User: The target is an IrrE N-terminal-like domain-containing protein from the Terrabacteria group.

Target sequence: MGKYVHATRTIWLNTRLSTRERTPVLLHEVLHMQAGHVGPQPPAIERKIRRDVARILIKQTDYARAERIGGGNLYTIAEELDQPAWLVRDYRTVLEGRLLGRPGCRIA

Starting minibinder: SAEEEEDEDFLIILVFPPPPGGKSLKDILVEIAKPLEEQKEEAKKNGKKKLAEAIEEIIEAIKKIYKAVEDDD

Folding the sequences together gives this model.
């Protein structure tokens, strides 16, 4: 799919990525670059990046409209958004985090 | 003009100098777009039409990301 190599400060994209996949894959590696990550990252960090990519590329109002049209079907929603289904799945974890208050939880 | 024998082709995006610590996502997108424009023109000069087209698609992806970031506030 893609990778960011810190030693050379290069992003590598697989040329067989579909047009739909290319944008979220590129952004994922750009976020590694922005953070200055060196080598493989822990699952928690990768999960955060996946959520960040989804949050940037999928707007809540667009998602709400697509969900209304698709009736909750992941693949119908993905077609409506013109995004890979895996990114829509990642976006759902963003929504779950907001409901549970994970990122900004104030349970003092 | 040797032909690549790999099953997968990869594109390289070079961003110099380094990193983080204050660079916004928008700034990084601008910085990576510059060498891609140069790489596209170089590919055209060397007759690598397939490579030039792939680079153009990456530039379009950068534009999509930039717009998405602008719409976020």
């Amino acid at each position: 799919m893609g990778k960011y190599v810190h030693a050379t400060r290069t992003i590598w994209l697989n040329t067989r990525l579909s047009t739909r996949e290319r944008t979220p894959v590129l952004l994922h590696e750009v976020l590694h670059m922005q953070a200055g990550h060196v080598g493989p990252q822990p699952p928690a960090i990768e999960r955060k990046i996946r959520r960040d990519v989804a949050r940037i590329l999928i707007k809540q109002t667009d998602y709400a409209r697509a969900e209304r049209i698709g009736g909750g079907n992941l693949y119908t929603i993905a077609e409506e958004l013109d995004q890979p289904a895996w990114l829509v799945r990642d976006y759902r974890t963003v929504l779950e985090g907001r409901l549970l208050g994970r990122p900004g939880c104030r349970i003092a | 003009s040797a032909e690549e024998e790999e099953d997968e082709d990869f594109l390289i995006i070079l961003v110099f100098p380094p990193p983080p610590g204050g660079k916004s996502l928008k700034d990084i997108l601008v910085e990576i777009a510059k060498p891609l424009e140069e790489q596209k023109e170089e590919a055209k000069k060397n007759g690598k039409k397939k490579l030039a087209e792939a680079i153009e698609e990456i530039i379009e992806a950068i534009k999509k990301i930039y717009k998405a970031v602008e719409d976020d506030d």

Advisor: Every structure and outcome here is predicted, and none rests on a measurement.

User: True or false: the binder changes L14→V + F16→R + I58→T are predicted to cost some binding.

Advisor: False; predicted binding improves, and this variant becomes the working design. The smaller T58 in the binder's third helix eases off target L13, while binder A54, E57 and A61 gain contacts with target T15, T19 and R22, respectively. The helix may settle better, though no change is tested alone. Binder V14 still rests on target T10, and position 16 has no lasting contact before or after.

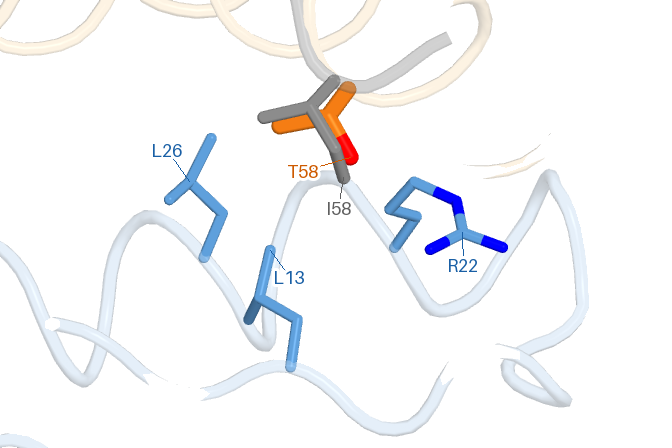
Binder I58→T beside target L13, R22 and L26, with the old side chain gray, the new one orange and target residues blue. Only one of the repeated predictions is pictured each time, with dashes for its possible hydrogen bonds; some don't hold up in repeat predictions, and the text doesn't count them.

User: Should F10→P + I12→E + E57→L + I62→V be considered a predicted gain-of-binding variant?

Advisor: No, it loses predicted binding. On the binder's strand, F10 covers target W12, L13 and N14, whereas proline reaches only W12 and generally suits strands poorly. Binder E12 lets go of target T10, and binder L57 cannot keep glutamate's hydrogen bond to target T19 or salt bridge with R22.

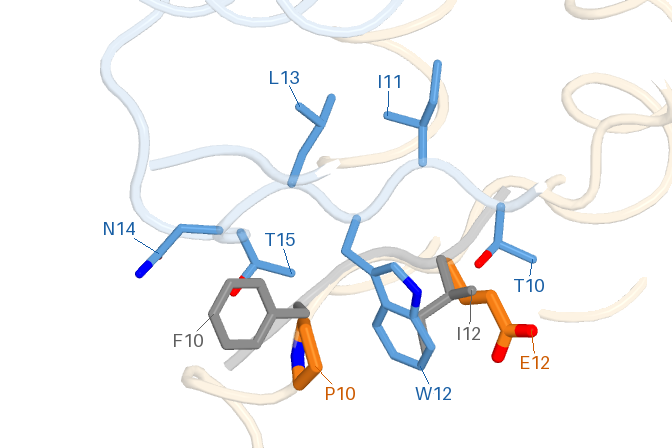
Binder F10→P + I12→E along target T10 to T15.

User: Is the binder expected to bind better with D9→N + I12→Q + E57→L + A61→D?

Advisor: No, worse. Binder positions 9 and 57 lose their salt bridges to target R16 and R22. Binder D61 forms its own with R22 and hydrogen bonds to target T23, but placing a charge where alanine packed may carry a cost.

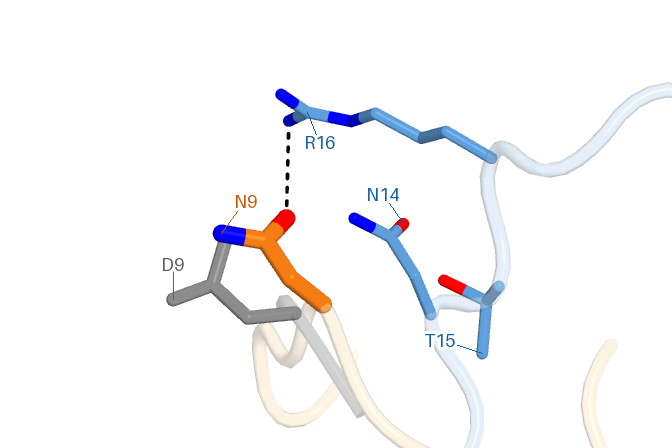
Binder D9→N near target N14, T15 and R16.

User: True or false: with F10→M + I32→L + L51→K + E57→N, modelled binding falls below the working design's.

Advisor: True, it is predicted to bind less well. Binder M10 keeps phenylalanine's partners and L32 packs against target I11. However, binder K51 loses a faint contact with target T15, N57 lacks the polar bonds to target T19 and R22, and the bridge from binder D9 to target R16 disappears.

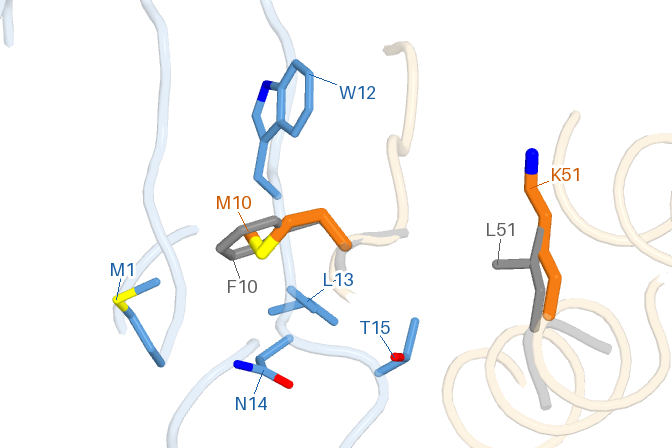
Binder F10→M + L51→K with target W12, L13, N14 and T15.

User: How would you characterise the impact of E8→D + L11→V + I12→V + I65→V on the bound state?

Advisor: The modelled bound state is essentially unaltered. Binder V11 keeps the backbone pairing with target L13, and V12 still lies against target T10 and W12, consistent with valine's liking for strands. The shorter binder V65 holds target L27 but no longer T23 or L26; binder I62 now meets L26, perhaps compensating.

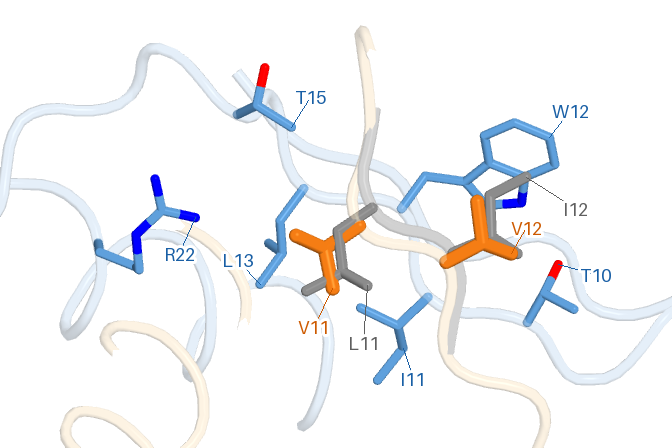
Binder L11→V + I12→V opposite target T10 to L13.

User: True or false: I12→L + I13→L + E57→M would cost some predicted binding.

Advisor: True, predicted binding is lost. The binder's strand keeps its contacts, and position 13 adds packing against target I11. Binder M57 still touches target R22 but forfeits the salt bridge and the hydrogen bond to target T19. That loss, or leucine's weaker preference for strands, could be responsible.

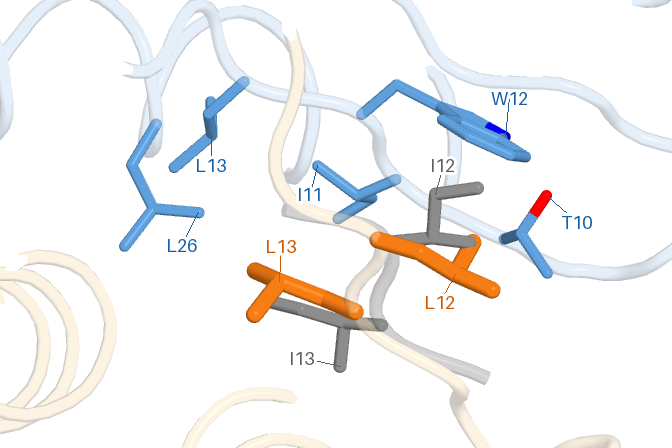
Binder I12→L + I13→L with target T10 to L13 and L26.

User: Does S24→N + L51→Q + D71→A count as a predicted gain of binding?

Advisor: No, the prediction is neutral. These binder positions only graze target Q34, T15 and K59, respectively, before and after, which probably explains their tolerance.

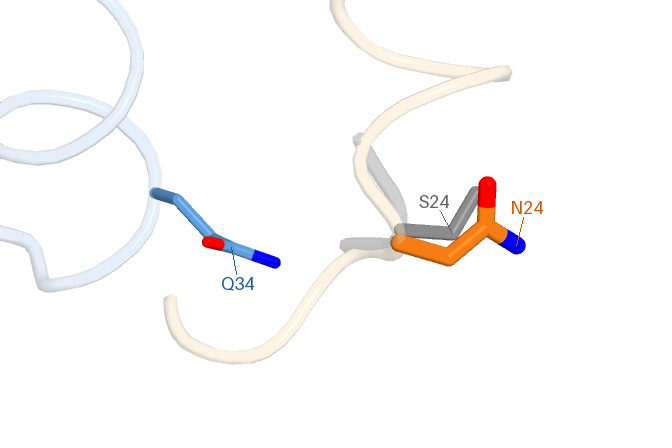
Binder S24→N beside target Q34.

User: Is computed binding better with E6→S + D9→E + L25→Y + A61→V?

Advisor: No, far worse. In the binder's second helix, Y25 keeps target L31 but trades Q34 for I56. Binder A68 loses its hold on target I56 and K59, binder I65 leaves target L26, and E9 lacks the bridge to target R16. Extra bulk at binder 25 or 61 may be pushing the third helix out of place.

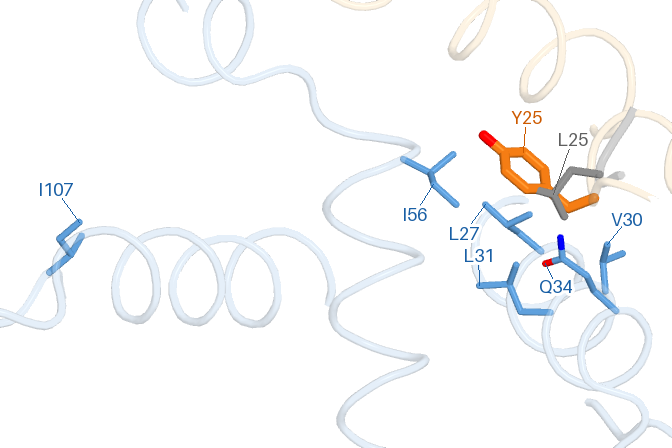
Binder L25→Y among target L27, V30, L31, Q34 and I56.

User: True or false: with D9→N + I12→E + E57→I, predicted binding no longer matches the working design's.

Advisor: True, it is expected to be weaker. Binder N9 keeps its backbone bonds to target T15, but positions 9 and 57 lose their salt bridges to target R16 and R22. Binder E12 sets a charge against target T10 and W12, a surface that seems to prefer a nonpolar partner.

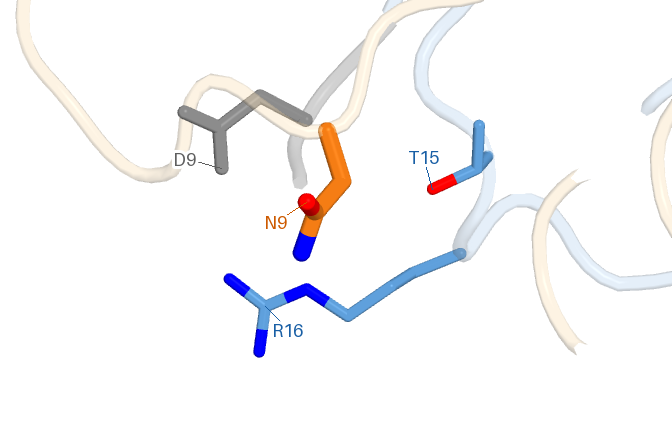
Binder D9→N next to target T15 and R16.

User: What does I13→V + A54→Q + I62→V + D72→M do to the bound state?

Advisor: Its predicted stability is about the same. Binder V13 preserves the backbone pairing with target I11, and Q54 adds a hydrogen bond to target R22. Binder position 72 exchanges a salt bridge with target K59 for packing against I56, while binder A68 loses its bond to K59. These gains and losses may cancel.

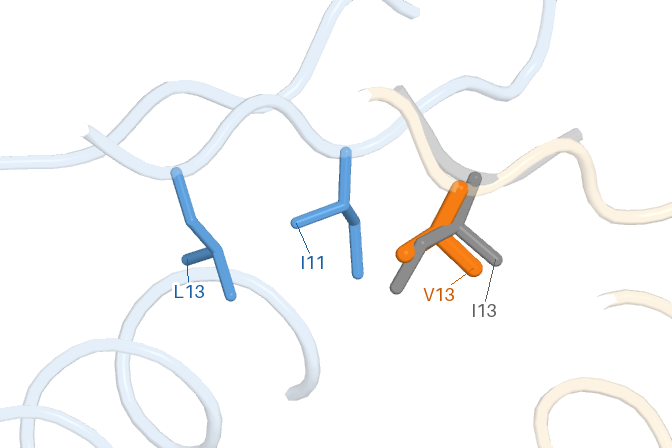
Binder I13→V beside target I11 and L13.

User: True or false: F10→Y + L51→M + K64→L + I65→L is expected to cost binding.

Advisor: False; predicted binding is retained. Binder Y10 spans target W12, L13 and N14 as phenylalanine does, and L65 covers target T23, L26 and L27 as isoleucine does. Binder M51 sits closer against target T15, while A68 loses target I56 and K59.

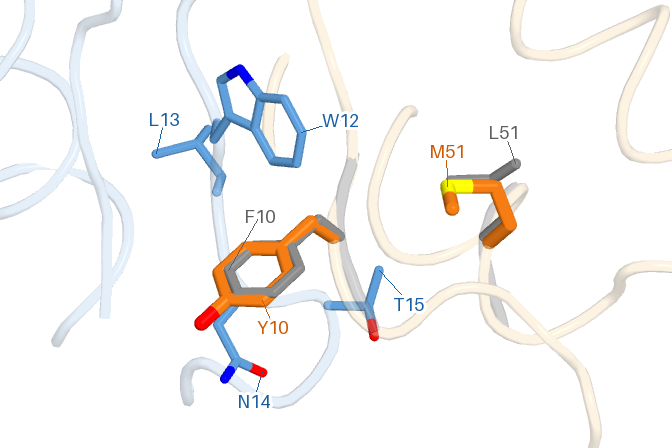
Binder F10→Y + L51→M against target W12 to T15.

User: Should L11→D + I12→E + I13→V be considered a gain-of-binding variant in the predictions?

Advisor: No, it loses predicted binding. The binder shifts and its strand slips register: position 11 pairs with target T15 instead of L13, and position 13 with target L13 instead of I11. Binder F10 leaves target W12. A new salt bridge from binder D11 to target R16 may encourage the slip.

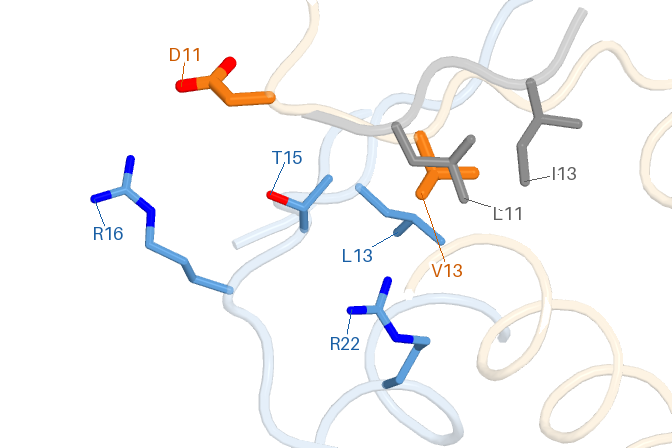
Binder L11→D + I13→V near target L13, T15, R16 and R22, with the old binder overlaid on the new pose.

User: Does the modelled binder bind better with D9→E + E57→T + I65→L?

Advisor: No, about the same. The salt bridges to target R16 and R22 go, but binder T57 and T58 hydrogen bond to R22, and binder L65 extends to target L57. Those bridges therefore appear replaceable.

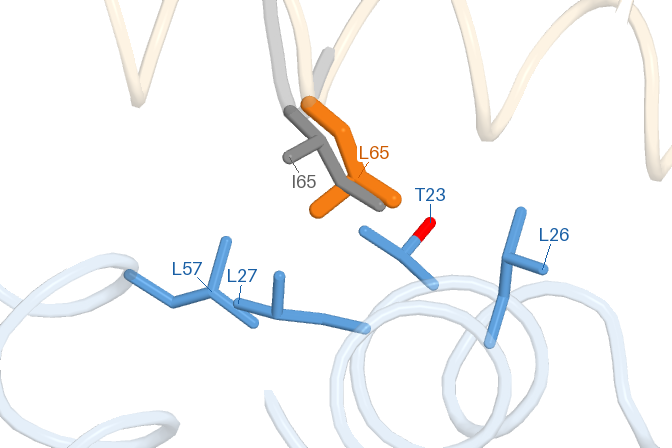
Binder I65→L among target T23, L26, L27 and L57.

User: True or false: with D9→L + I28→H + E57→L + D72→M, the binder is predicted to bind less well than the working design.

Advisor: False; it is predicted to bind better, and becomes the working design. Binder L9 keeps the backbone bonds to target T15, H28 trades target V30 for M33 while keeping Q34, binder L57 lies against target R22, and M72 meets target I56. Binder V15 and P17 also gain contacts with target R9. The new contacts may outweigh the lost salt bridges to target R16, R22 and K59. No single change earns the credit, and E57→L also appears in variants that fare worse.

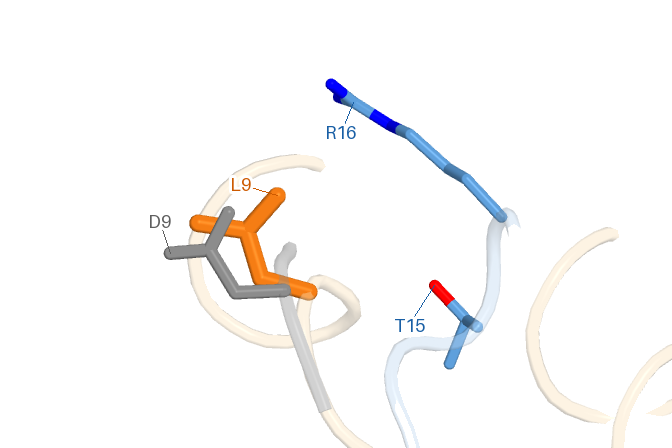
Binder D9→L beside target T15 and R16.

User: How does P18→A + L25→I + L29→K + I62→V affect the bound state?

Advisor: The modelled bound state is strongly destabilised. Binder L25 nestles among target L27, V30 and L31, whereas isoleucine reaches V30 and Q34. Binder K29 loses leucine's contact with V30, and the binder loop around A18 loosens from target R9. Disrupted hydrophobic packing by the second helix is a plausible cause.

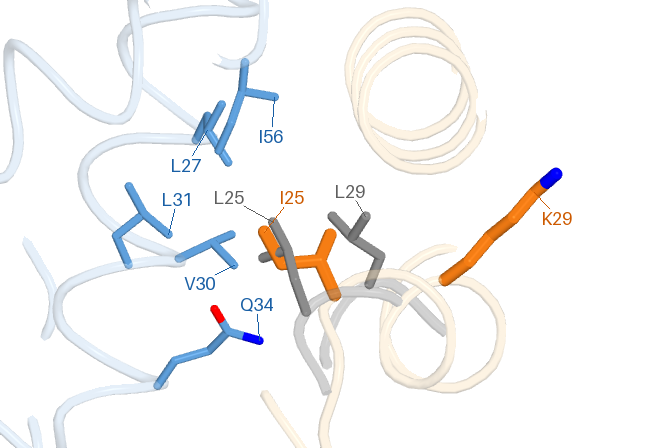
Binder L25→I + L29→K with target L27, V30, L31 and Q34.

User: True or false: F10→Y + L11→I + K23→L + K64→T would cost some computed binding.

Advisor: False; computed binding holds. Binder Y10 again keeps the ring's contacts, and binder I11 still pairs with target L13 while adding packing against T15. Binder position 23 loses its backbone bond to target Q34, and T64 settles against target T23.

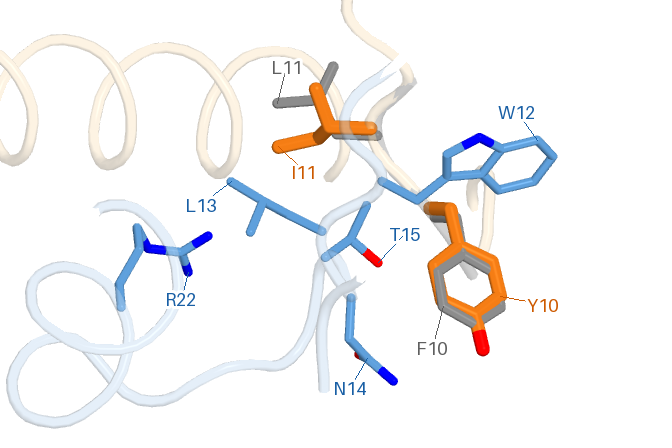
Binder F10→Y + L11→I along target W12 to T15.

User: Is F10→P + I13→V + H28→Y + L51→I a predicted gain-of-binding variant?

Advisor: No, predicted binding drops sharply. Binder Y28 keeps target M33 and Q34, but the strand frays: P10 holds only target W12, V13 loses its backbone bond to target I11, and V14 leaves target T10. Since I13→V appears earlier in a neutral variant, proline is the likelier culprit.

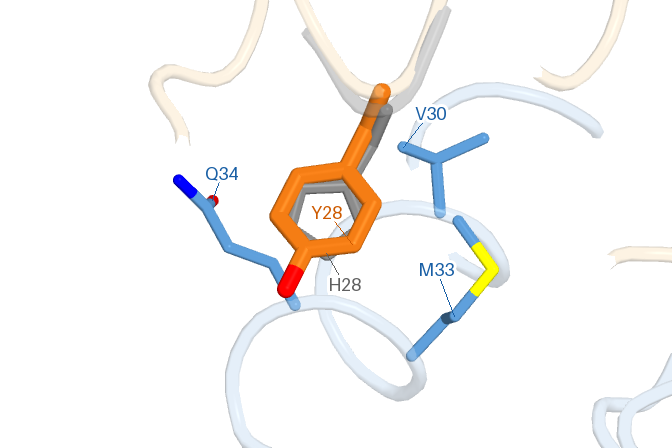
Binder H28→Y near target V30, M33 and Q34.

User: Is binding expected to be better with E8→D + R16→T + P17→I + A54→K?

Advisor: No, worse. Binder positions 16 and 17 both lose target R9, binder V15 loses a hydrogen bond to it, and K54 only brushes target T15. Binder P17 may help hold this loop in shape.

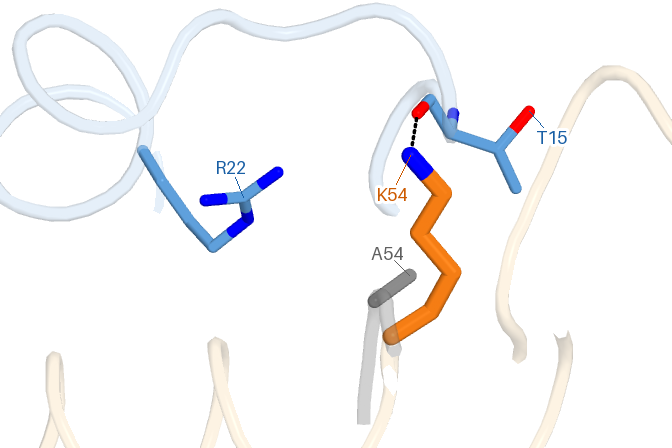
Binder A54→K beside target T15 and R22.

User: Which design comes out best overall?

Advisor: The predictions favor the one carrying D9→L + L14→V + F16→R + I28→H + E57→L + I58→T + D72→M. Its predicted binding is better than the start's, and its interface is modelled with confidence.

Final sequence: SAEEEEDELFLIIVVRPPPPGGKSLKDHLVEIAKPLEEQKEEAKKNGKKKLAEAIELTIEAIKKIYKAVEDMD

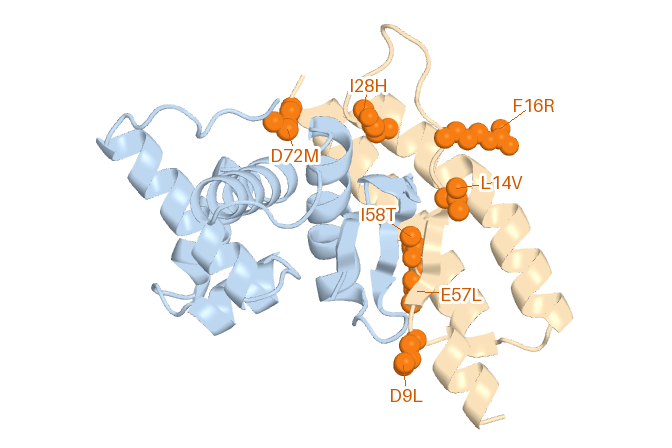
The final complex, with the target pale blue, the binder pale orange and side chains that differ from the start as orange spheres.

User: What does this target want from a binder?

Advisor: The predictions favor a binder strand and flanking loops, positions 9 to 17, running along target R9 to T15 with backbone pairing. They suggest an aromatic ring at binder 10, nonpolar residues at 11 to 13, especially isoleucine or valine at 12, and proline at 17.

On the binder's helices, they favor leucines at 25 and 29 against target L27, V30 and L31, small residues at 58 and 61, and an aliphatic side chain at 65 facing target T23, L26 and L27. Salt bridges from binder 9, 57 and 72 seem dispensable when other contacts compensate, although most variants replacing E57 fare worse.

They argue against proline at binder 10, acidic residues at 11 and 12, reshaping L25 and charging 29. Because every variant combines changes, each of these preferences remains an inference.